Let's begin with a glutamate. It sits on a loop of our target, an integral membrane protein from Colletotrichum, and carries the only charged side chain in a site made largely of hydrophobic and aromatic residues.

Here is the target: MLGRIFLTLDGVMLLFGAYLADWNETHIYNPRWPPHAKFHNAQTMTLSLILGVATLFFTWRSNASAQMAKDSLRTAGFLGSIYWAAGLASALYPGTSGLDPEFGGPGFPQKHLFTAAIGLALTGSYLEGGF

And here is our starting minibinder, 94 residues long: GVLALVLAAALLIKVLKIFKKILEKKLKKAKAKIAYKKKNGAPSVENTIKSAESLKFQLRVIKAALKATKKLLKALEKEYRRLYRANGRKPPPP

The two are predicted to dock like this:
Amino acid sequence: MLGRIFLTLDGVMLLFGAYLADWNETHIYNPRWPPHAKFHNAQTMTLSLILGVATLFFTWRSNASAQMAKDSLRTAGFLGSIYWAAGLASALYPGTSGLDPEFGGPGFPQKHLFTAAIGLALTGSYLEGGF
Amino acid sequence: GVLALVLAAALLIKVLKIFKKILEKKLKKAKAKIAYKKKNGAPSVENTIKSAESLKFQLRVIKAALKATKKLLKALEKEYRRLYRANGRKPPPP
Repeated sequence: MLGRIFLTLDGVMLLFGAYLADWNETHIYNPRWPPHAKFHNAQTMTLSLILGVATLFFTWRSNASAQMAKDSLRTAGFLGSIYWAAGLASALYPGTSGLDPEFGGPGFPQKHLFTAAIGLALTGSYLEGGF
Repeated sequence: GVLALVLAAALLIKVLKIFKKILEKKLKKAKAKIAYKKKNGAPSVENTIKSAESLKFQLRVIKAALKATKKLLKALEKEYRRLYRANGRKPPPP
């Protein structure tokens, strides 16, 4: 029960969070960004949406057995984590920064949110017996 | 159980209200930028106008989600009270 609440919070963050963060002048409508960079930002926002839907689906779907329910919640934990993990991994690539200079960069303050969201998803799955 | 769904819906309402406040703050800042950029003839004002339109749309979506979740919470609370009365005025099983 508590674990499903954690997974639901993560799934809602995935549904809305990328659009809230990026669908504005800092990213999509940033005049300093070339069109192809905006294309990949749109891909990232769309992927977050898809993963949010998938996380919520596997969190709340009906299951025919206790084993299927555990597998479903394990899957939700994985799907609910990979967007945030990919975000942390982005810092390992050359030439990247979590913030543009005009917004206080270079830097990567969102790493704390990404780490917390992974913790939320995996703890949620663990509490429901997914791991 | 129904109690668990009541708690989840209540928490979702709190999260959606936080998102609403963030979007309102971003929209207020965008409107101020539009006024400043128009006054100073900045060519990037059109980007800020598009950003403000996106923020307005996102607010409509969040407000709709809040309305739907509040309606769901009321329905779940009614069902919980029905189960409470049917269980001899004791909390129903989880």

The binder's first helix lies along the target's hydrophobic helical surface and offers two lysines to that glutamate, Glu25. Its second helix covers the target loop from Trp23 to Pro31. Every structure and every change in binding we discuss comes from prediction, with nothing measured. We compare each mutant with the parent sequence, meaning the best design so far.

## Leu11→Ile

Leu11, in the binder's first helix, rests against target Leu9. With isoleucine in its place, the mutant comes out far behind in the prediction. It has no reliable placement on the target, so we have no new contacts to inspect. Perhaps branching next to the backbone makes this much bulk awkward to accommodate.

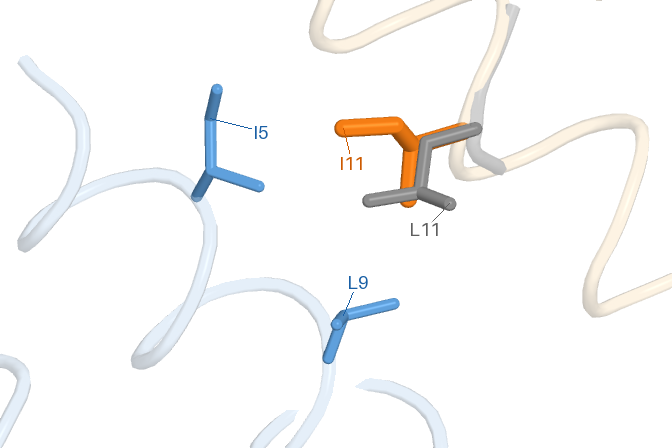
Leu11→Ile is laid onto the parent pose, with the old side chain gray, the new one orange, and target Ile5 and Leu9 blue. Dashes in these pictures mark polar contacts in a single prediction; the text goes by what most predictions agree on, which may be fewer bonds.

## Leu12→Val

Next door, binder Leu12 touches target Val12, and we shorten it to valine. The modelled interface improves greatly, and this becomes the parent sequence. The new valine keeps the same partner, while binder Leu7 gains contacts with target Met1 and Ile5. A smaller side chain plausibly lets the helix settle closer.

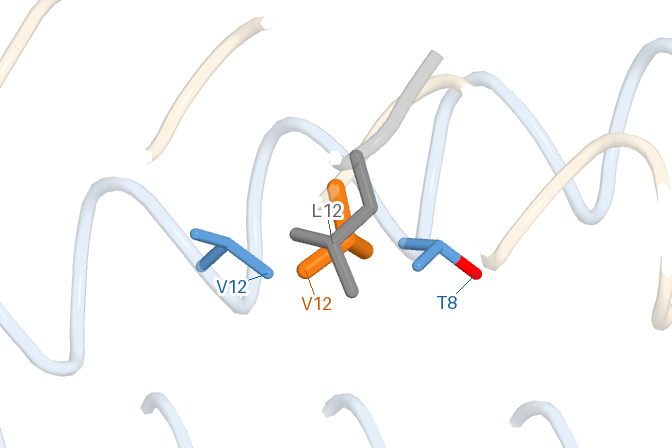
Leu12→Val is shown beside target Thr8 and Val12.

## Asn47→Glu

On the second helix, binder Asn47 lies against target Pro31. Make it glutamate, and the mutant is predicted to bind much worse. No dependable arrangement of the complex emerges. One possibility is that the added negative charge repels target Glu25.

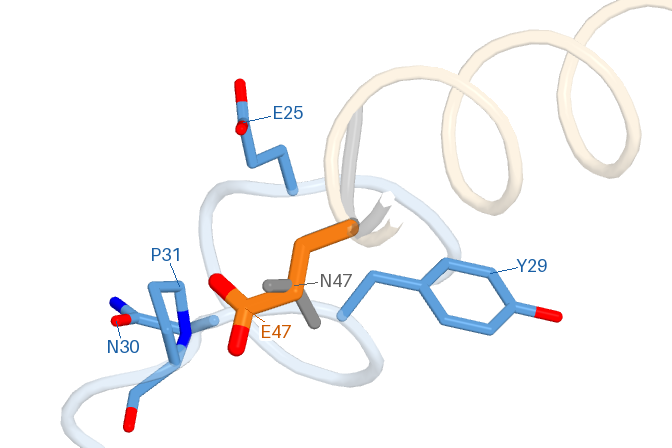
Asn47→Glu is overlaid on the parent pose near target Glu25, Tyr29, Asn30 and Pro31.

## Ser54→Leu

Binder Ser54 touches target Trp23 and hydrogen-bonds to its backbone. With leucine here, the modelled interface deteriorates sharply, and the binder's position becomes uncertain. Leucine has no hydroxyl to make that bond, and it probably needs more room than the loop allows.

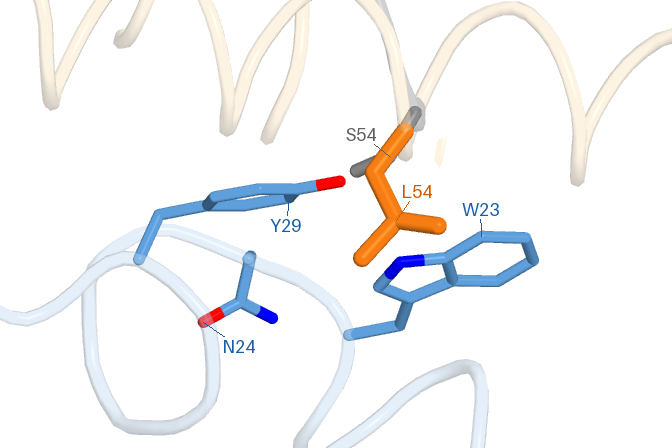
Ser54→Leu is placed on the parent pose with target Trp23, Asn24 and Tyr29.

## Thr48→Lys

Now take binder Thr48, which nestles against target Glu25 and hydrogen-bonds to it. Its replacement with lysine comes out far behind in the prediction, with no trustworthy pose. Lysine could pair with glutamate, but binder Lys33 and Lys37 already do, so we may be trading a short hydrogen bond for crowded positive charge.

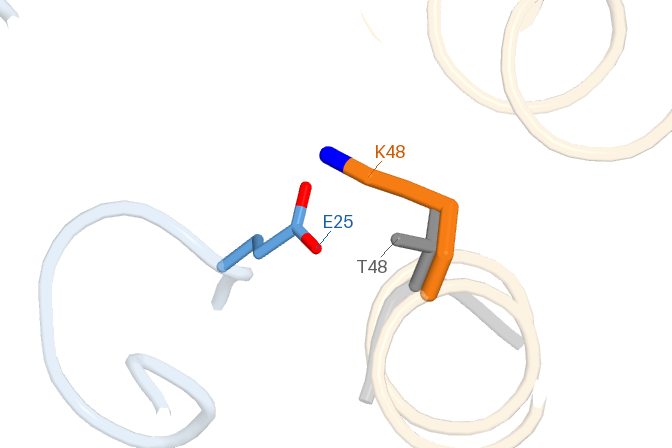
Thr48→Lys is superimposed on the parent pose beside target Glu25.

## Leu7→His

Back on the first helix, binder Leu7 contacts target Met1 and Ile5. Histidine here leaves predicted binding about the same, and we keep leucine. The histidine only grazes Ile5, which suggests that close packing at this position is dispensable.

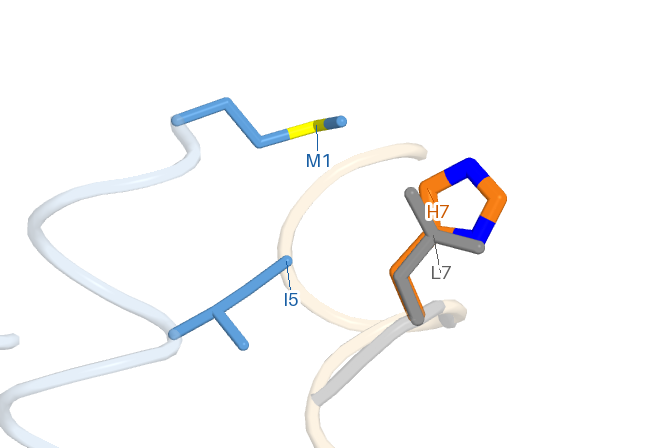
Leu7→His appears with target Met1 and Ile5.

## Val12→Arg

We return to binder Val12, facing the target's own Val12, and put in arginine. This mutant is predicted to bind far worse. Arginine still reaches that valine, and binder Leu11 and Val15 pick up target Ile5 and Val12, respectively. But binder Leu7 loses target Ile5, and binder Ser51 loses target Tyr29. With valine ahead of both leucine and arginine, this spot seems to suit a compact, nonpolar side chain.

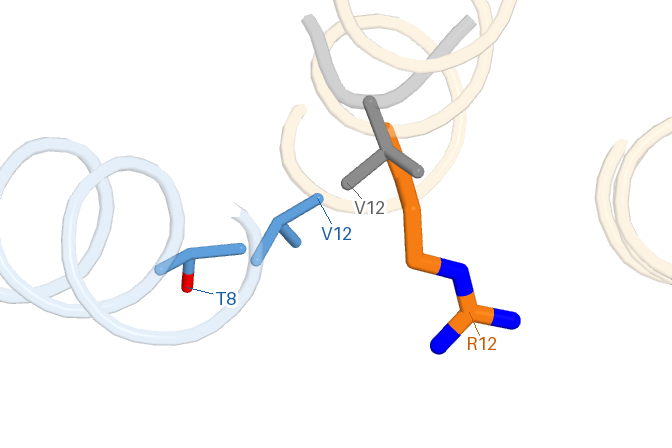
Val12→Arg is drawn with target Thr8 and Val12.

## Leu5→Phe and Leu16→Ile

Here two replacements arrive together: phenylalanine for binder Leu5, which touches target Trp60, and isoleucine for binder Leu16, which touches target Phe16. The modelled interface deteriorates severely, and the binder cannot be placed with confidence. The larger ring, the shifted branch or both could be responsible.

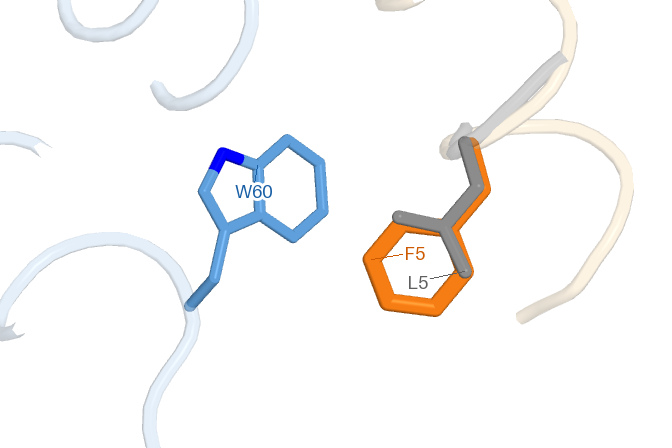
Leu5→Phe is laid onto the parent pose next to target Trp60.

## Lys50→Phe

Binder Lys50 lies along target Tyr29. What happens with phenylalanine? The mutant comes out far behind in the prediction. The ring finds no lasting partner, and binder Ser51 also loses Tyr29. A long, flexible side chain may reach the tyrosine where a rigid ring cannot.

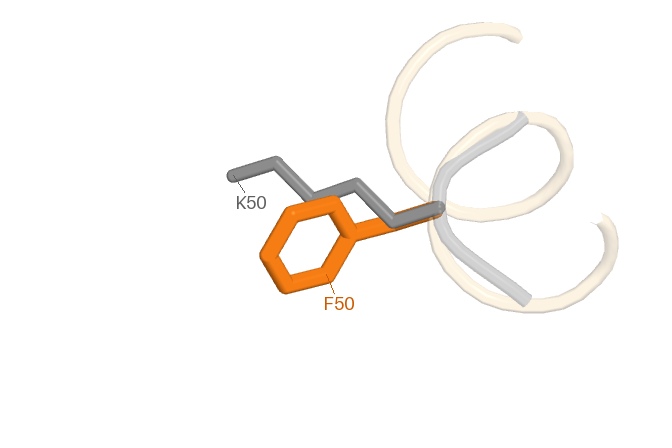
Lys50→Phe is shown with the parent binder laid onto the new pose and no target residue close enough to draw.

## Ser51→Asn

Binder Ser51 sits among target Asn24, Glu25 and Tyr29, hydrogen-bonding to the Glu25 backbone. With asparagine, the design is predicted to bind worse. The binder takes a different pose, in which the new residue makes no consistent contact. The likely reading is that this niche is too tight for an amide.

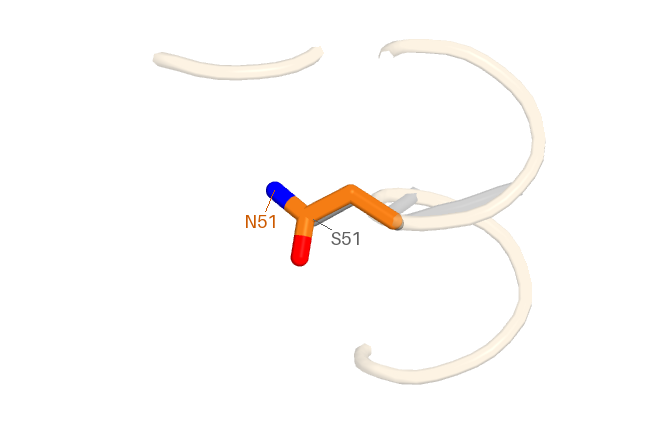
Ser51→Asn is shown with the parent binder overlaid on the new pose, without any target residue in drawing range.

## Leu11→Ala

In the current parent sequence, Leu11 only brushes target Ile5 and Leu9. We trim it to alanine, and the mutant comes out ahead in the prediction, so we carry it forward. Ala11 sits against Leu9, while binder Val15 loses its contact there. Unlike isoleucine, alanine is small and strongly favors a helix, and either property could help.

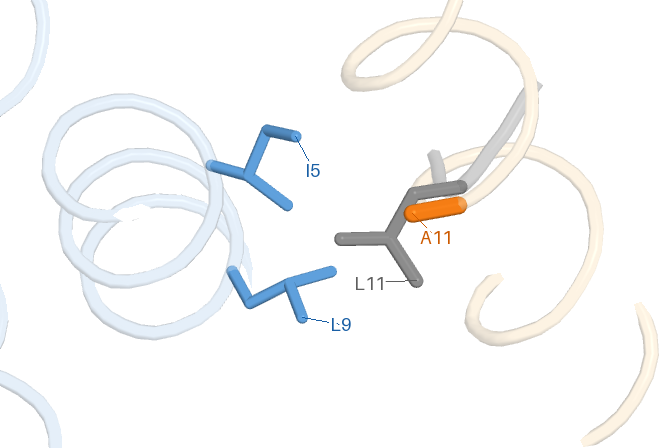
Leu11→Ala is seen alongside target Ile5 and Leu9.

## Leu5→Lys and Ser44→His

Binder Leu5, against target Trp60, becomes lysine, while Ser44, a binder loop residue that just skims target Glu25, becomes histidine. The pair is predicted to bind better, and both enter the parent sequence. Lys5 retains Trp60 and His44 meets target Pro31, though binder Ser51 loses target Tyr29. Lysine can lie favorably along an aromatic ring, and histidine can stack on proline, but we cannot assign the gain to either.

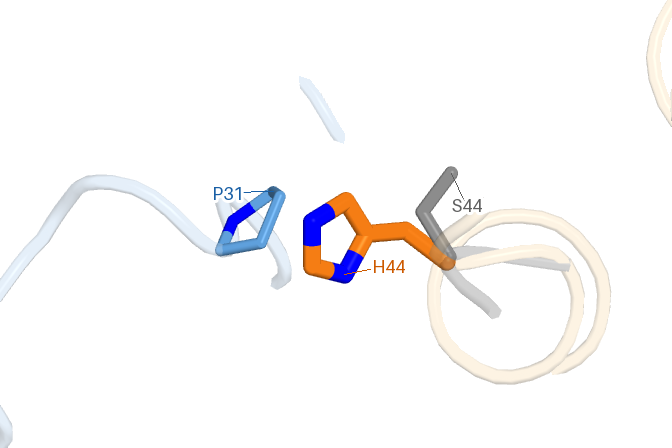
Ser44→His is displayed beside target Pro31.

## Lys20→Ile and Arg89→Gly

Neither Lys20, in the binder's first helix, nor Arg89, in a binder loop, holds a contact with the target. Changing them to isoleucine and glycine leaves the prediction roughly level, and neither is kept. The new residues don't engage the target either, which probably explains the tie.

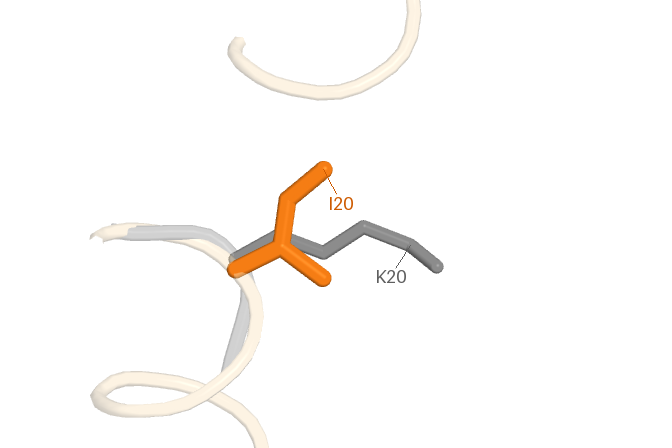
Lys20→Ile is shown with no target residue near enough to include.

## Arg89→Gly

Now we make the glycine replacement alone, at binder Arg89, which has no steady partner on the target. Predicted binding is essentially unchanged, and the parent sequence stays. Glycine also has no partner, so the previous tie is unlikely to conceal two opposing effects.

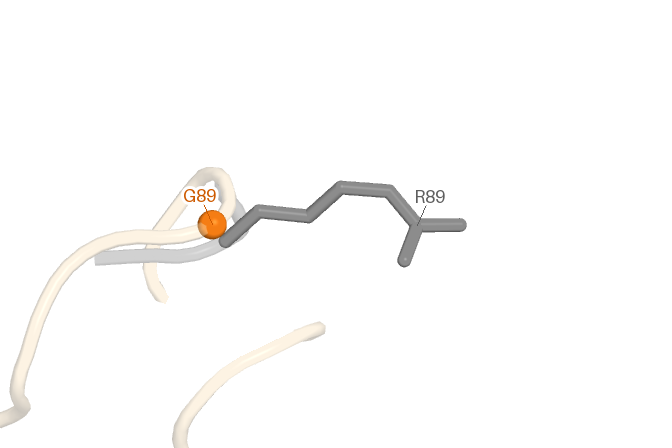
Arg89→Gly appears with no target residue within drawing distance.

## Ala4→Ile

Binder Ala4 touches target Met1 and Trp60. Enlarged to isoleucine, it comes out about even in the prediction, so alanine remains. Ile4 keeps both partners and adds target Ile5, but binder Leu3 loses Met1. The gain and the loss may offset each other.

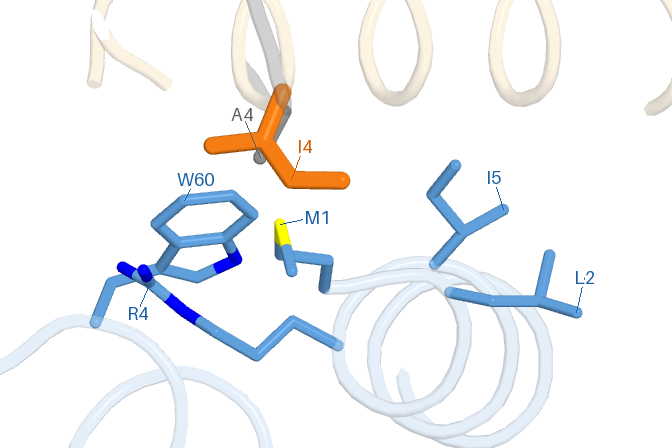
Ala4→Ile is pictured among target Met1, Leu2, Arg4, Ile5 and Trp60.

## Lys50→Arg

We revisit binder Lys50, on target Tyr29, with arginine. The modelled interface holds about steady, and we retain lysine. Arginine preserves the contact that phenylalanine loses, consistent with a preference for a long, flexible, positively charged side chain.

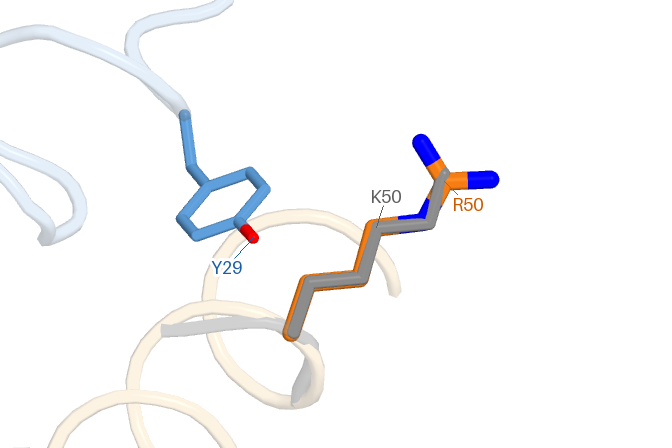
Lys50→Arg is shown next to target Tyr29.

## What this target wants

Our best design carries Leu5→Lys, Leu11→Ala, Leu12→Val and Ser44→His, and is predicted to bind far better than the start, with a confidently modelled interface.

Its sequence is: GVLAKVLAAAAVIKVLKIFKKILEKKLKKAKAKIAYKKKNGAPHVENTIKSAESLKFQLRVIKAALKATKKLLKALEKEYRRLYRANGRKPPPP

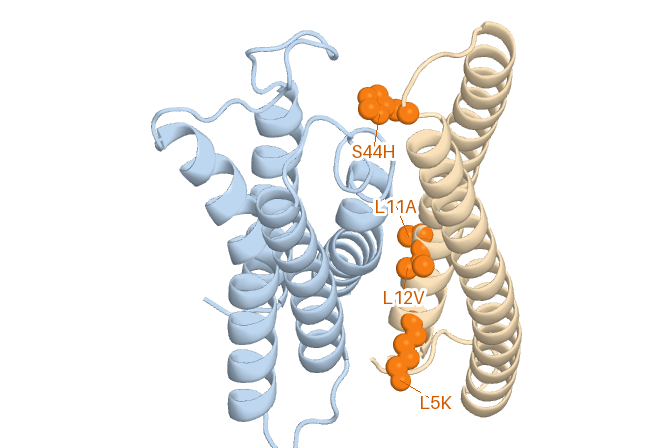
The whole final complex shows the target in pale blue and the binder in pale orange, with side chains that differ from the start as orange spheres.

Along the binder's first helix, the predictions favor small nonpolar residues: alanine at 11 against target Leu9, and especially valine at 12 against target Val12. Larger binder residues, Leu16, Phe19, Ile22, Leu23 and the second helix's Ile62, cover the patch around target Phe16 and Leu20, although none is tested alone. Binder positions 4 and 7 tolerate the alternatives tried.

At the target loop, the favored design is more polar. Binder Lys33 and Lys37 form salt bridges with target Glu25, and binder Thr48 hydrogen-bonds to it. Binder Asn47, Ser51, Ser54 and Gln58 bond to the target's backbone, while lysine or arginine at 50 lies on target Tyr29. The predictions argue against isoleucine at 11, arginine at 12, phenylalanine at 50, and the larger side chains tried at 47, 48, 51 and 54, where they favor keeping the short polar residues.